# Substitutions in a minibinder against a secreted fungal protein

The starting design is a helical minibinder of 87 residues, modelled against a secreted protein from leotiomyceta.

Target sequence: MNTLSLIILFFGAAMADIHHNCGCTVRGTYRQDLGQAACALWGSNQPHTHWDGYSCVDKGYGRGIDGAPWETTCKQAWDINFGGNRDDAWGKCWH

Starting design: QKNEFEELFEKAAKAEDDEEFNAFADSLSQNTVNFLQLFVLGKTANLIKAGKTKSKEYKEYAKVMELFIKYDPKFKKKKERYMRRLQ

Predicted starting complex, target first:
Amino acid sequence: MNTLSLIILFFGAAMADIHHNCGCTVRGTYRQDLGQAACALWGSNQPHTHWDGYSCVDKGYGRGIDGAPWETTCKQAWDINFGGNRDDAWGKCWH
Amino acid sequence: QKNEFEELFEKAAKAEDDEEFNAFADSLSQNTVNFLQLFVLGKTANLIKAGKTKSKEYKEYAKVMELFIKYDPKFKKKKERYMRRLQ
């Protein structure tokens, strides 16, 4: 039995369950309050997304959150909801 | 699948006057009101960009926008800040 084959099979199963996840950072610090606000704003155009308690999640078939417009949404939410400088806010996405 | 704030918007849009709307908004947590406001802002902007300002959907969102402006004075400033940066 090849140990490498077992690792590949395990990663394959884990990747079948992955979610497209996005949040926001401010000056390098991950901020769930900003991410949740951004997710609400994002959902106005992407109604299939939801906040899972830590990140904004897209479970659509063959779909995910596009990082560039997501980052714009973080900057918008930081400005309009928190009164912050848009240059301090950034998007962060993962699988 | 329907977004949870779309469901809340539909309830908000059924309000017939300020008293009904205020009672509905008061029944929500402060965070939920804030997120619903952001959802309404984003949806309104999308309808404007799509050229749908004469649609029934836009008019319902515009109505809820006006009710939120009366309900929460801070929302008027958020709306102005958001709309200014869309240009």

Binder helix 3 lies along the target helix spanning Q36 to N45. Helix 5 meets a second stretch of the target, around D79, I80, N81 and R86, while the binder's N-terminal end reaches the target loop bearing P47 and T49.

Nothing here is measured: the structures are predicted, and each effect is judged from the model's scoring of the interface. Each mutant is compared with the parent sequence, meaning the best design at that point.

## Helix 3 and helix 5 on the target helices

G42->Q, in binder helix 3, is predicted to be deleterious. Glycine only grazes target L41 and S44, whereas glutamine rests against both, and binder L38 and K43 gain contacts too. The added contact does not explain the result, though a long side chain may crowd the helices.

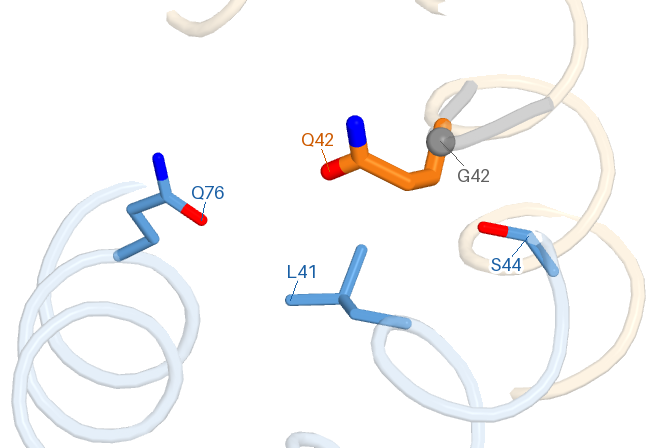
G42->Q, with the old side chain in gray, the new one in orange, and target L41, S44 and Q76 in blue. Here and below, any dashes link polar atoms that lie close in one sampled model; the text goes by what most predictions agree on, which may be fewer bonds.

R81->F, in helix 5, makes the design far less likely to bind, by the model. Arginine forms a salt bridge with target D79, lies against I80 and hydrogen bonds to its backbone. Phenylalanine has neither the charge nor the donor groups, and keeps no stable contact.

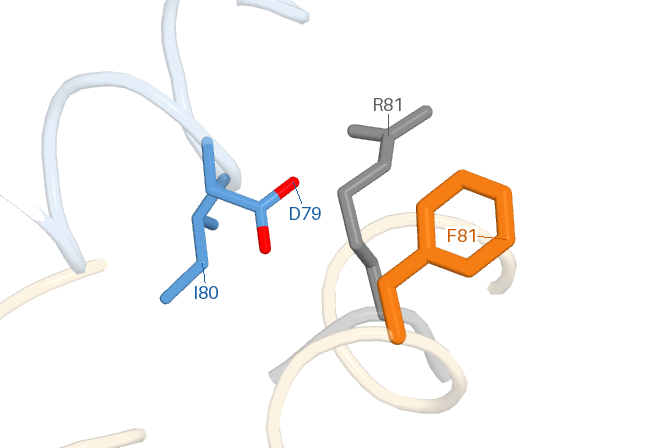
R81->F beside target D79 and I80.

K43->E, in helix 3, is predicted to be severely damaging. Lysine only brushes target S44, yet with glutamate the model cannot place the binder reliably. So slight a contact does not account for this, and the new negative charge may be responsible.

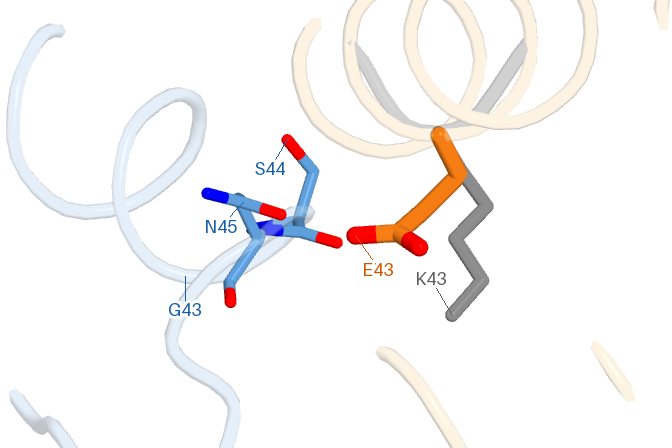
K43->E, with the mutant laid onto the parent's pose, near target G43, S44 and N45.

L38->F, also in helix 3, is far inferior by the score. Leucine sits between the target helices, touching A37, I80 and N81. Phenylalanine retains these and adds A77, while binder Y82 reaches target L41. A rigid, broad ring plausibly fits this space poorly despite touching more of it.

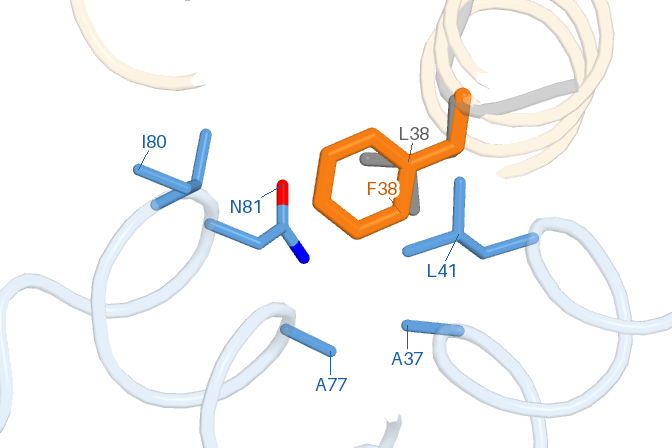
L38->F among target A37, L41, A77, I80 and N81.

R85->Y, near the end of helix 5, is predicted to be advantageous. Arginine pairs with target D79 but also lies close to the like charge of target R86. Tyrosine hydrogen bonds to D79 and lies against Q76, D79 and R86, and binder Y82 gains contact with target L41. The likely benefit is relief of repulsion with a polar link preserved. Y85 enters the parent sequence.

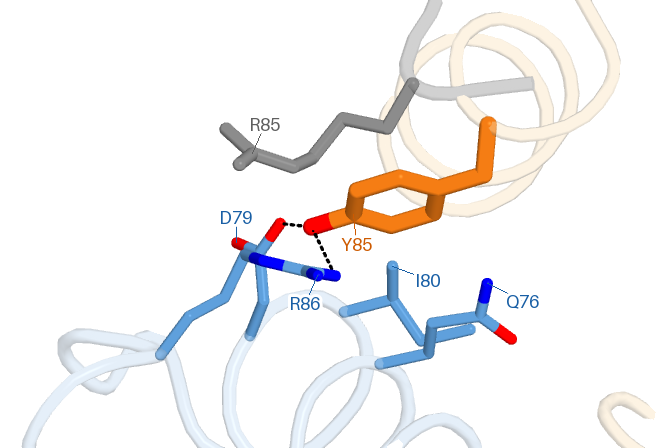
R85->Y with target Q76, D79, I80 and R86.

L38->F, now alongside Y85, is predicted to be strongly deleterious. The ring adds target L41 and A77 to leucine's partners, but binder N3 loses its hydrogen bond to the target T49 backbone, and binder F35 leaves target A37. These shifts suggest that the ring disturbs how the binder sits.

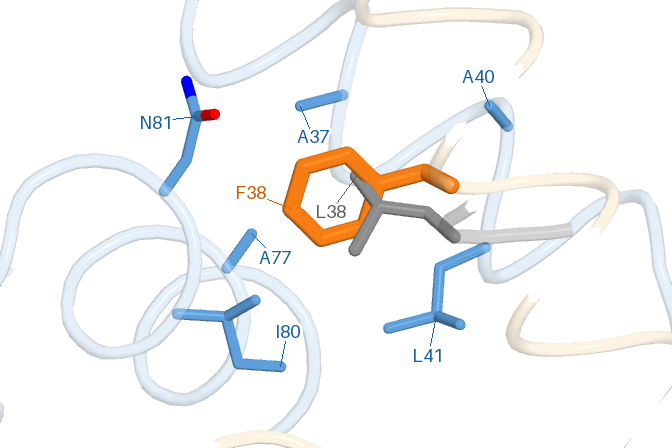
L38->F in the Y85 background, with target A37, A40, L41, A77, I80 and N81.

## Around target A40 and I80

F5->I, in helix 1, is predicted to be neutral. Phenylalanine touches target A40, while the shorter isoleucine finds no lasting partner. Binder N3 loses its bond to target T49, and binder K43 gains packing and a backbone hydrogen bond with target S44, which may compensate. The parent keeps F5.

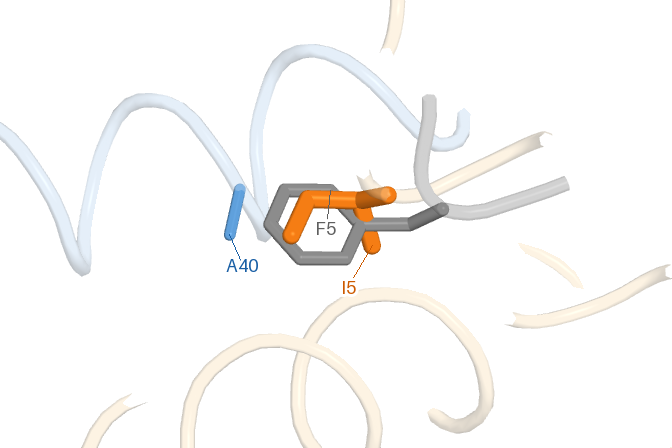
F5->I near target A40.

With Y82->M, in helix 5, the mutant is more likely to bind, by the model. Tyrosine touches target L41 and I80, and methionine only I80. However, binder K78 and Y85 now also meet I80, and R81 regains its hydrogen bond to that residue's backbone. A slimmer, flexible side chain may let the helix settle around this hydrophobic spot. M82 is carried forward.

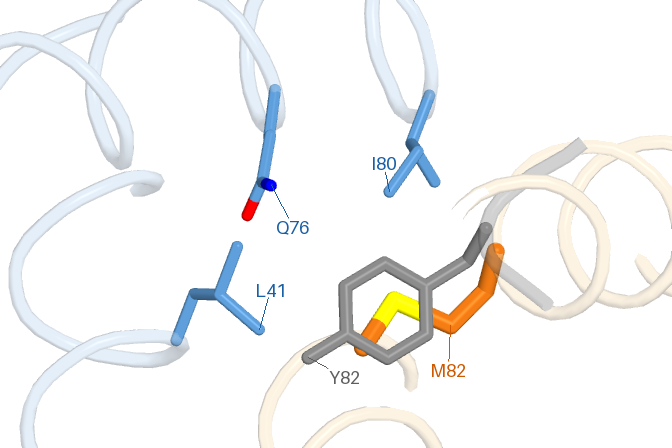
Y82->M with target L41, Q76 and I80.

K78->W, a turn earlier in helix 5, is predicted to be damaging. Lysine lies against target I80 and hydrogen bonds to N81. Tryptophan covers both and bonds to the I80 backbone instead. Binder L38 loses target I80, and binder N46 its bond to the target S44 backbone, so the bulky indole may displace helix 3.

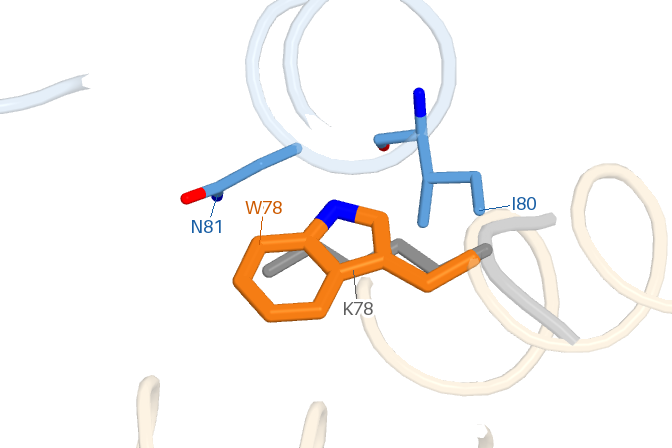
K78->W beside target I80 and N81.

## The contact face of helix 3

F35->A is superior by the score. Phenylalanine spreads over target Q36, A37 and A40, whereas alanine reaches only Q36. Elsewhere, binder E4 gains a hydrogen bond to the target W51 backbone, N31 meets target D33, and T32 bonds to target Q36. Binder N46, K78 and Y85 give up some contact with target N45, N81 and R86, respectively. Removing the ring probably lets helix 1 and the start of helix 3 approach more closely. A35 joins the parent sequence.

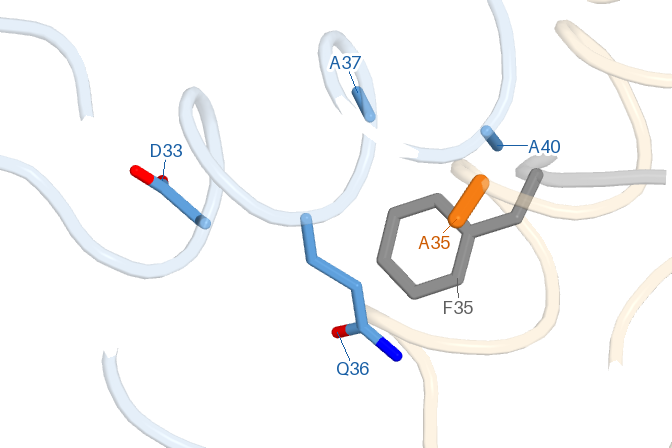
F35->A facing target D33, Q36, A37 and A40.

L38->M is predicted to be tolerated, with no gain. Methionine touches the same target residues that leucine now does: A37, L41, A77, I80 and N81. Hydrogen bonding to target N81 shifts from binder N34 to K78, and T32 loses its bond. A flexible hydrophobic chain seems to fill this space about equally well. L38 stays.

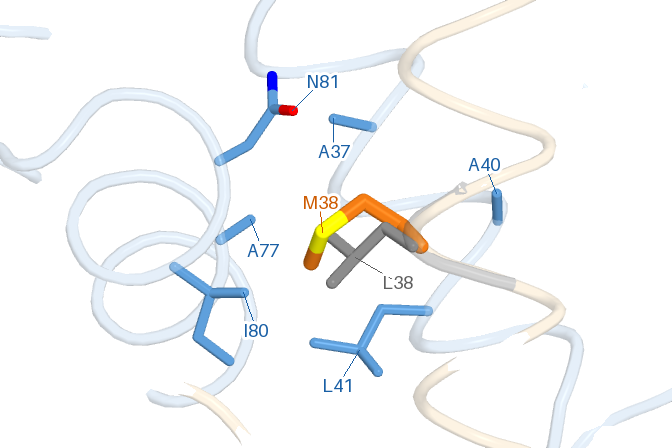
L38->M among target A37, A40, L41, A77, I80 and N81.

G42->A leaves the score about level. Like glycine, alanine only skims target L41 and S44. Binder R81 gains contacts with target D79 and G83, while binder N46 loses its bond to the S44 backbone. There appears to be room for a methyl group, though perhaps not for glutamine.

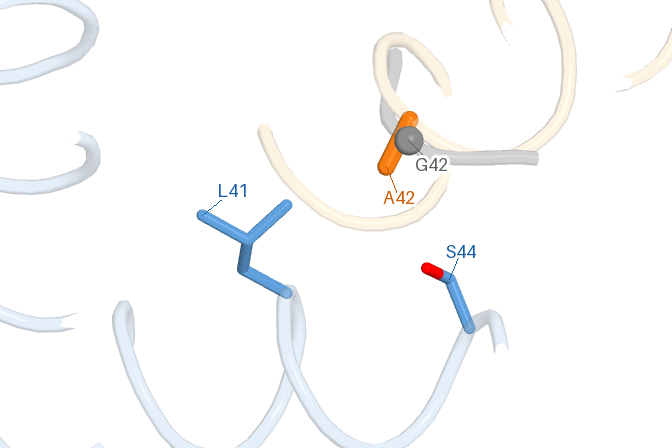
G42->A opposite target L41 and S44.

The F39->H mutant is about as likely to bind as the parent, by the model. Phenylalanine lies across target A40, G43 and S44. Histidine lets go of G43 but adds a hydrogen bond to the A40 backbone, apparently an even trade of surface for polar contact.

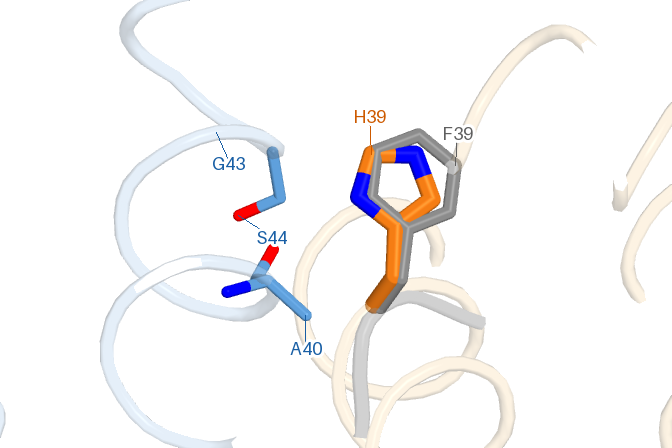
F39->H over target A40, G43 and S44.

For L38->R, the predicted effect is neutral. Arginine keeps leucine's target partners except I80. Binder N3, F5 and N34 gain contacts, while F39 leaves target G43 and N46 loses its hydrogen bonds. Arginine's pliable hydrocarbon stem may stand in for leucine, suggesting that shape matters more here than charge.

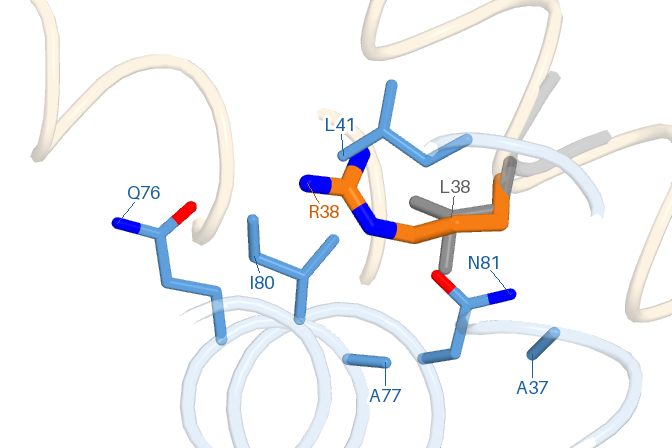
L38->R among target A37, L41, Q76, A77, I80 and N81.

K43->H is predicted to be tolerated. Lysine rests on target S44 in the current parent, and histidine hardly reaches it, while binder R81 gains a hydrogen bond to the target D79 backbone. Neither close contact nor a full positive charge seems necessary at this position.

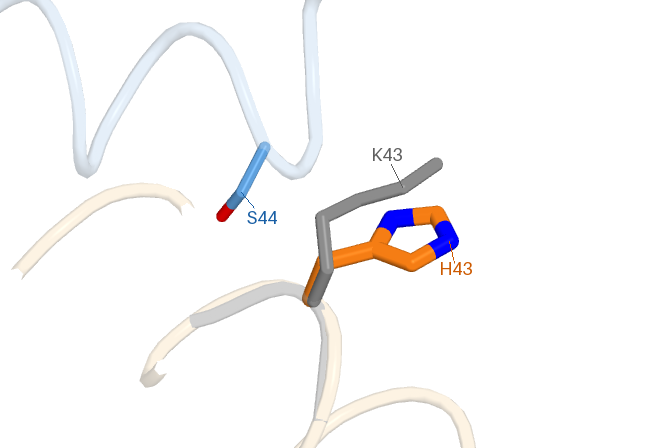
K43->H next to target S44.

## The target loop and the edges of the interface

E4->Q, in helix 1, is neither superior nor inferior by the score. Both residues lie against target H50 and hydrogen bond to the W51 backbone, and glutamine also leans on W51. Since the bond survives the change from acid to amide, the charge is probably dispensable.

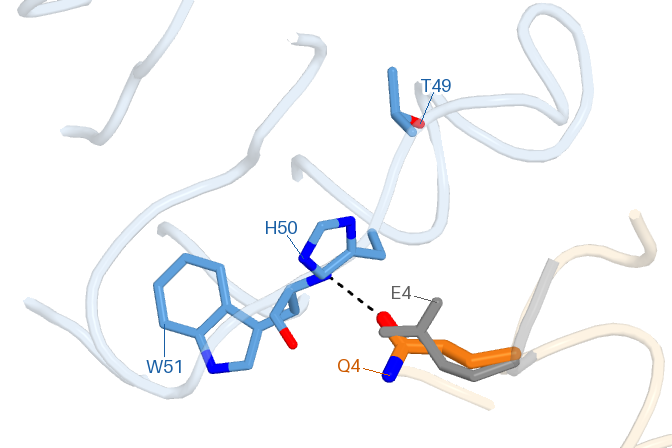
E4->Q by target T49, H50 and W51.

K43->L, in helix 3, is predicted to be neutral. Leucine meets target S44 as lysine does. Together with histidine, this suggests that the earlier glutamate result comes from adding negative charge rather than from losing lysine, although the parents differ.

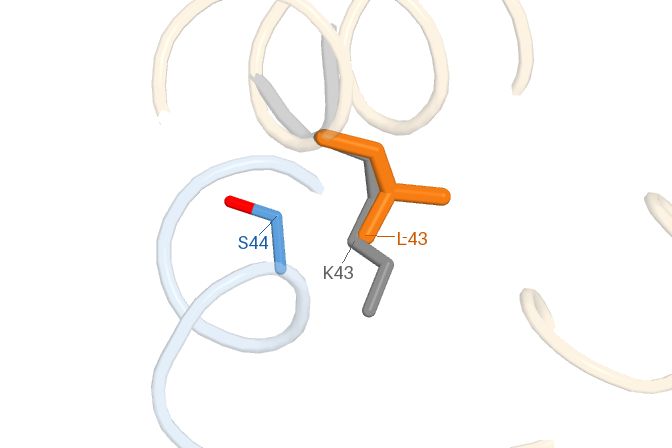
K43->L next to target S44.

T32->I, early in helix 3, leaves the modelled likelihood of binding about unchanged. Threonine hydrogen bonds to target Q36, while isoleucine lacks a hydroxyl and makes only glancing contact. That bond appears to contribute little by itself, and the parent keeps T32.

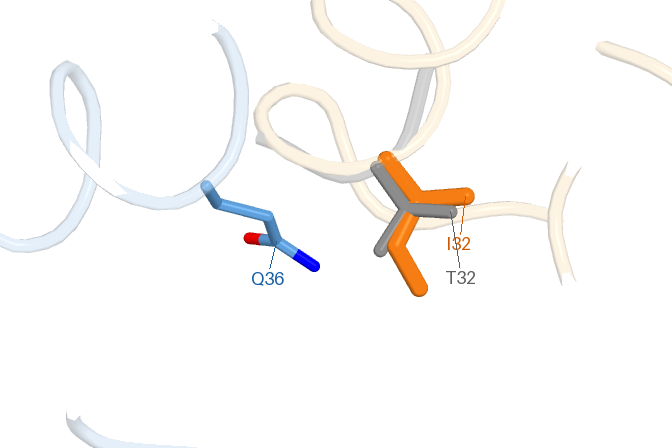
T32->I near target Q36.

## The whole interface

The best design carries R85->Y, Y82->M and F35->A. By the model, it is far more likely to bind than the starting design, and its interface is predicted with confidence.

Final sequence: QKNEFEELFEKAAKAEDDEEFNAFADSLSQNTVNALQLFVLGKTANLIKAGKTKSKEYKEYAKVMELFIKYDPKFKKKKERMMRYLQ

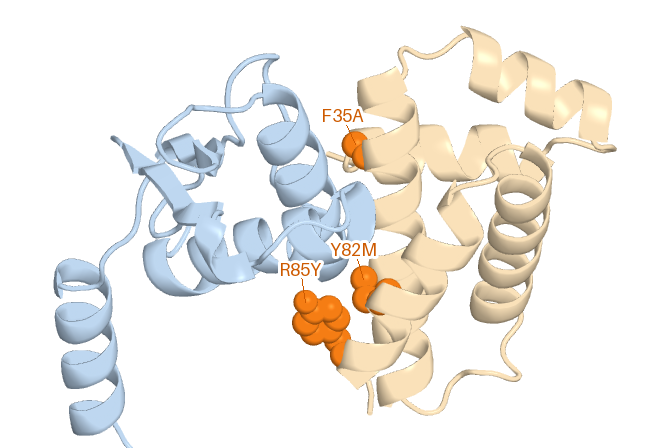
The final complex, with the target in pale blue, the binder in pale orange, and side chains that differ from the start as orange spheres.

The predictions favor a binder whose helix 5 gathers around target I80. That means lysine over tryptophan at 78, an arginine at 81 that bonds to the target backbone, and flexible methionine over tyrosine at 82. At 85 they favor tyrosine, which bonds to target D79 without bringing positive charge near target R86.

On helix 3, they favor a small residue at 35, glycine or alanine at 42, and a nonaromatic chain such as leucine or methionine at 38, between the target helices. Either phenylalanine or histidine serves at 39. Polar residues at 3 and 4 hold the target loop's backbone, while 5, 32 and 43 allow some latitude. The choices to avoid are phenylalanine at 38 or 81 and glutamate at 43, followed by glutamine at 42 and tryptophan at 78. In these models, a side chain that lets its neighbors reach the target often does better than one that touches more of the target itself.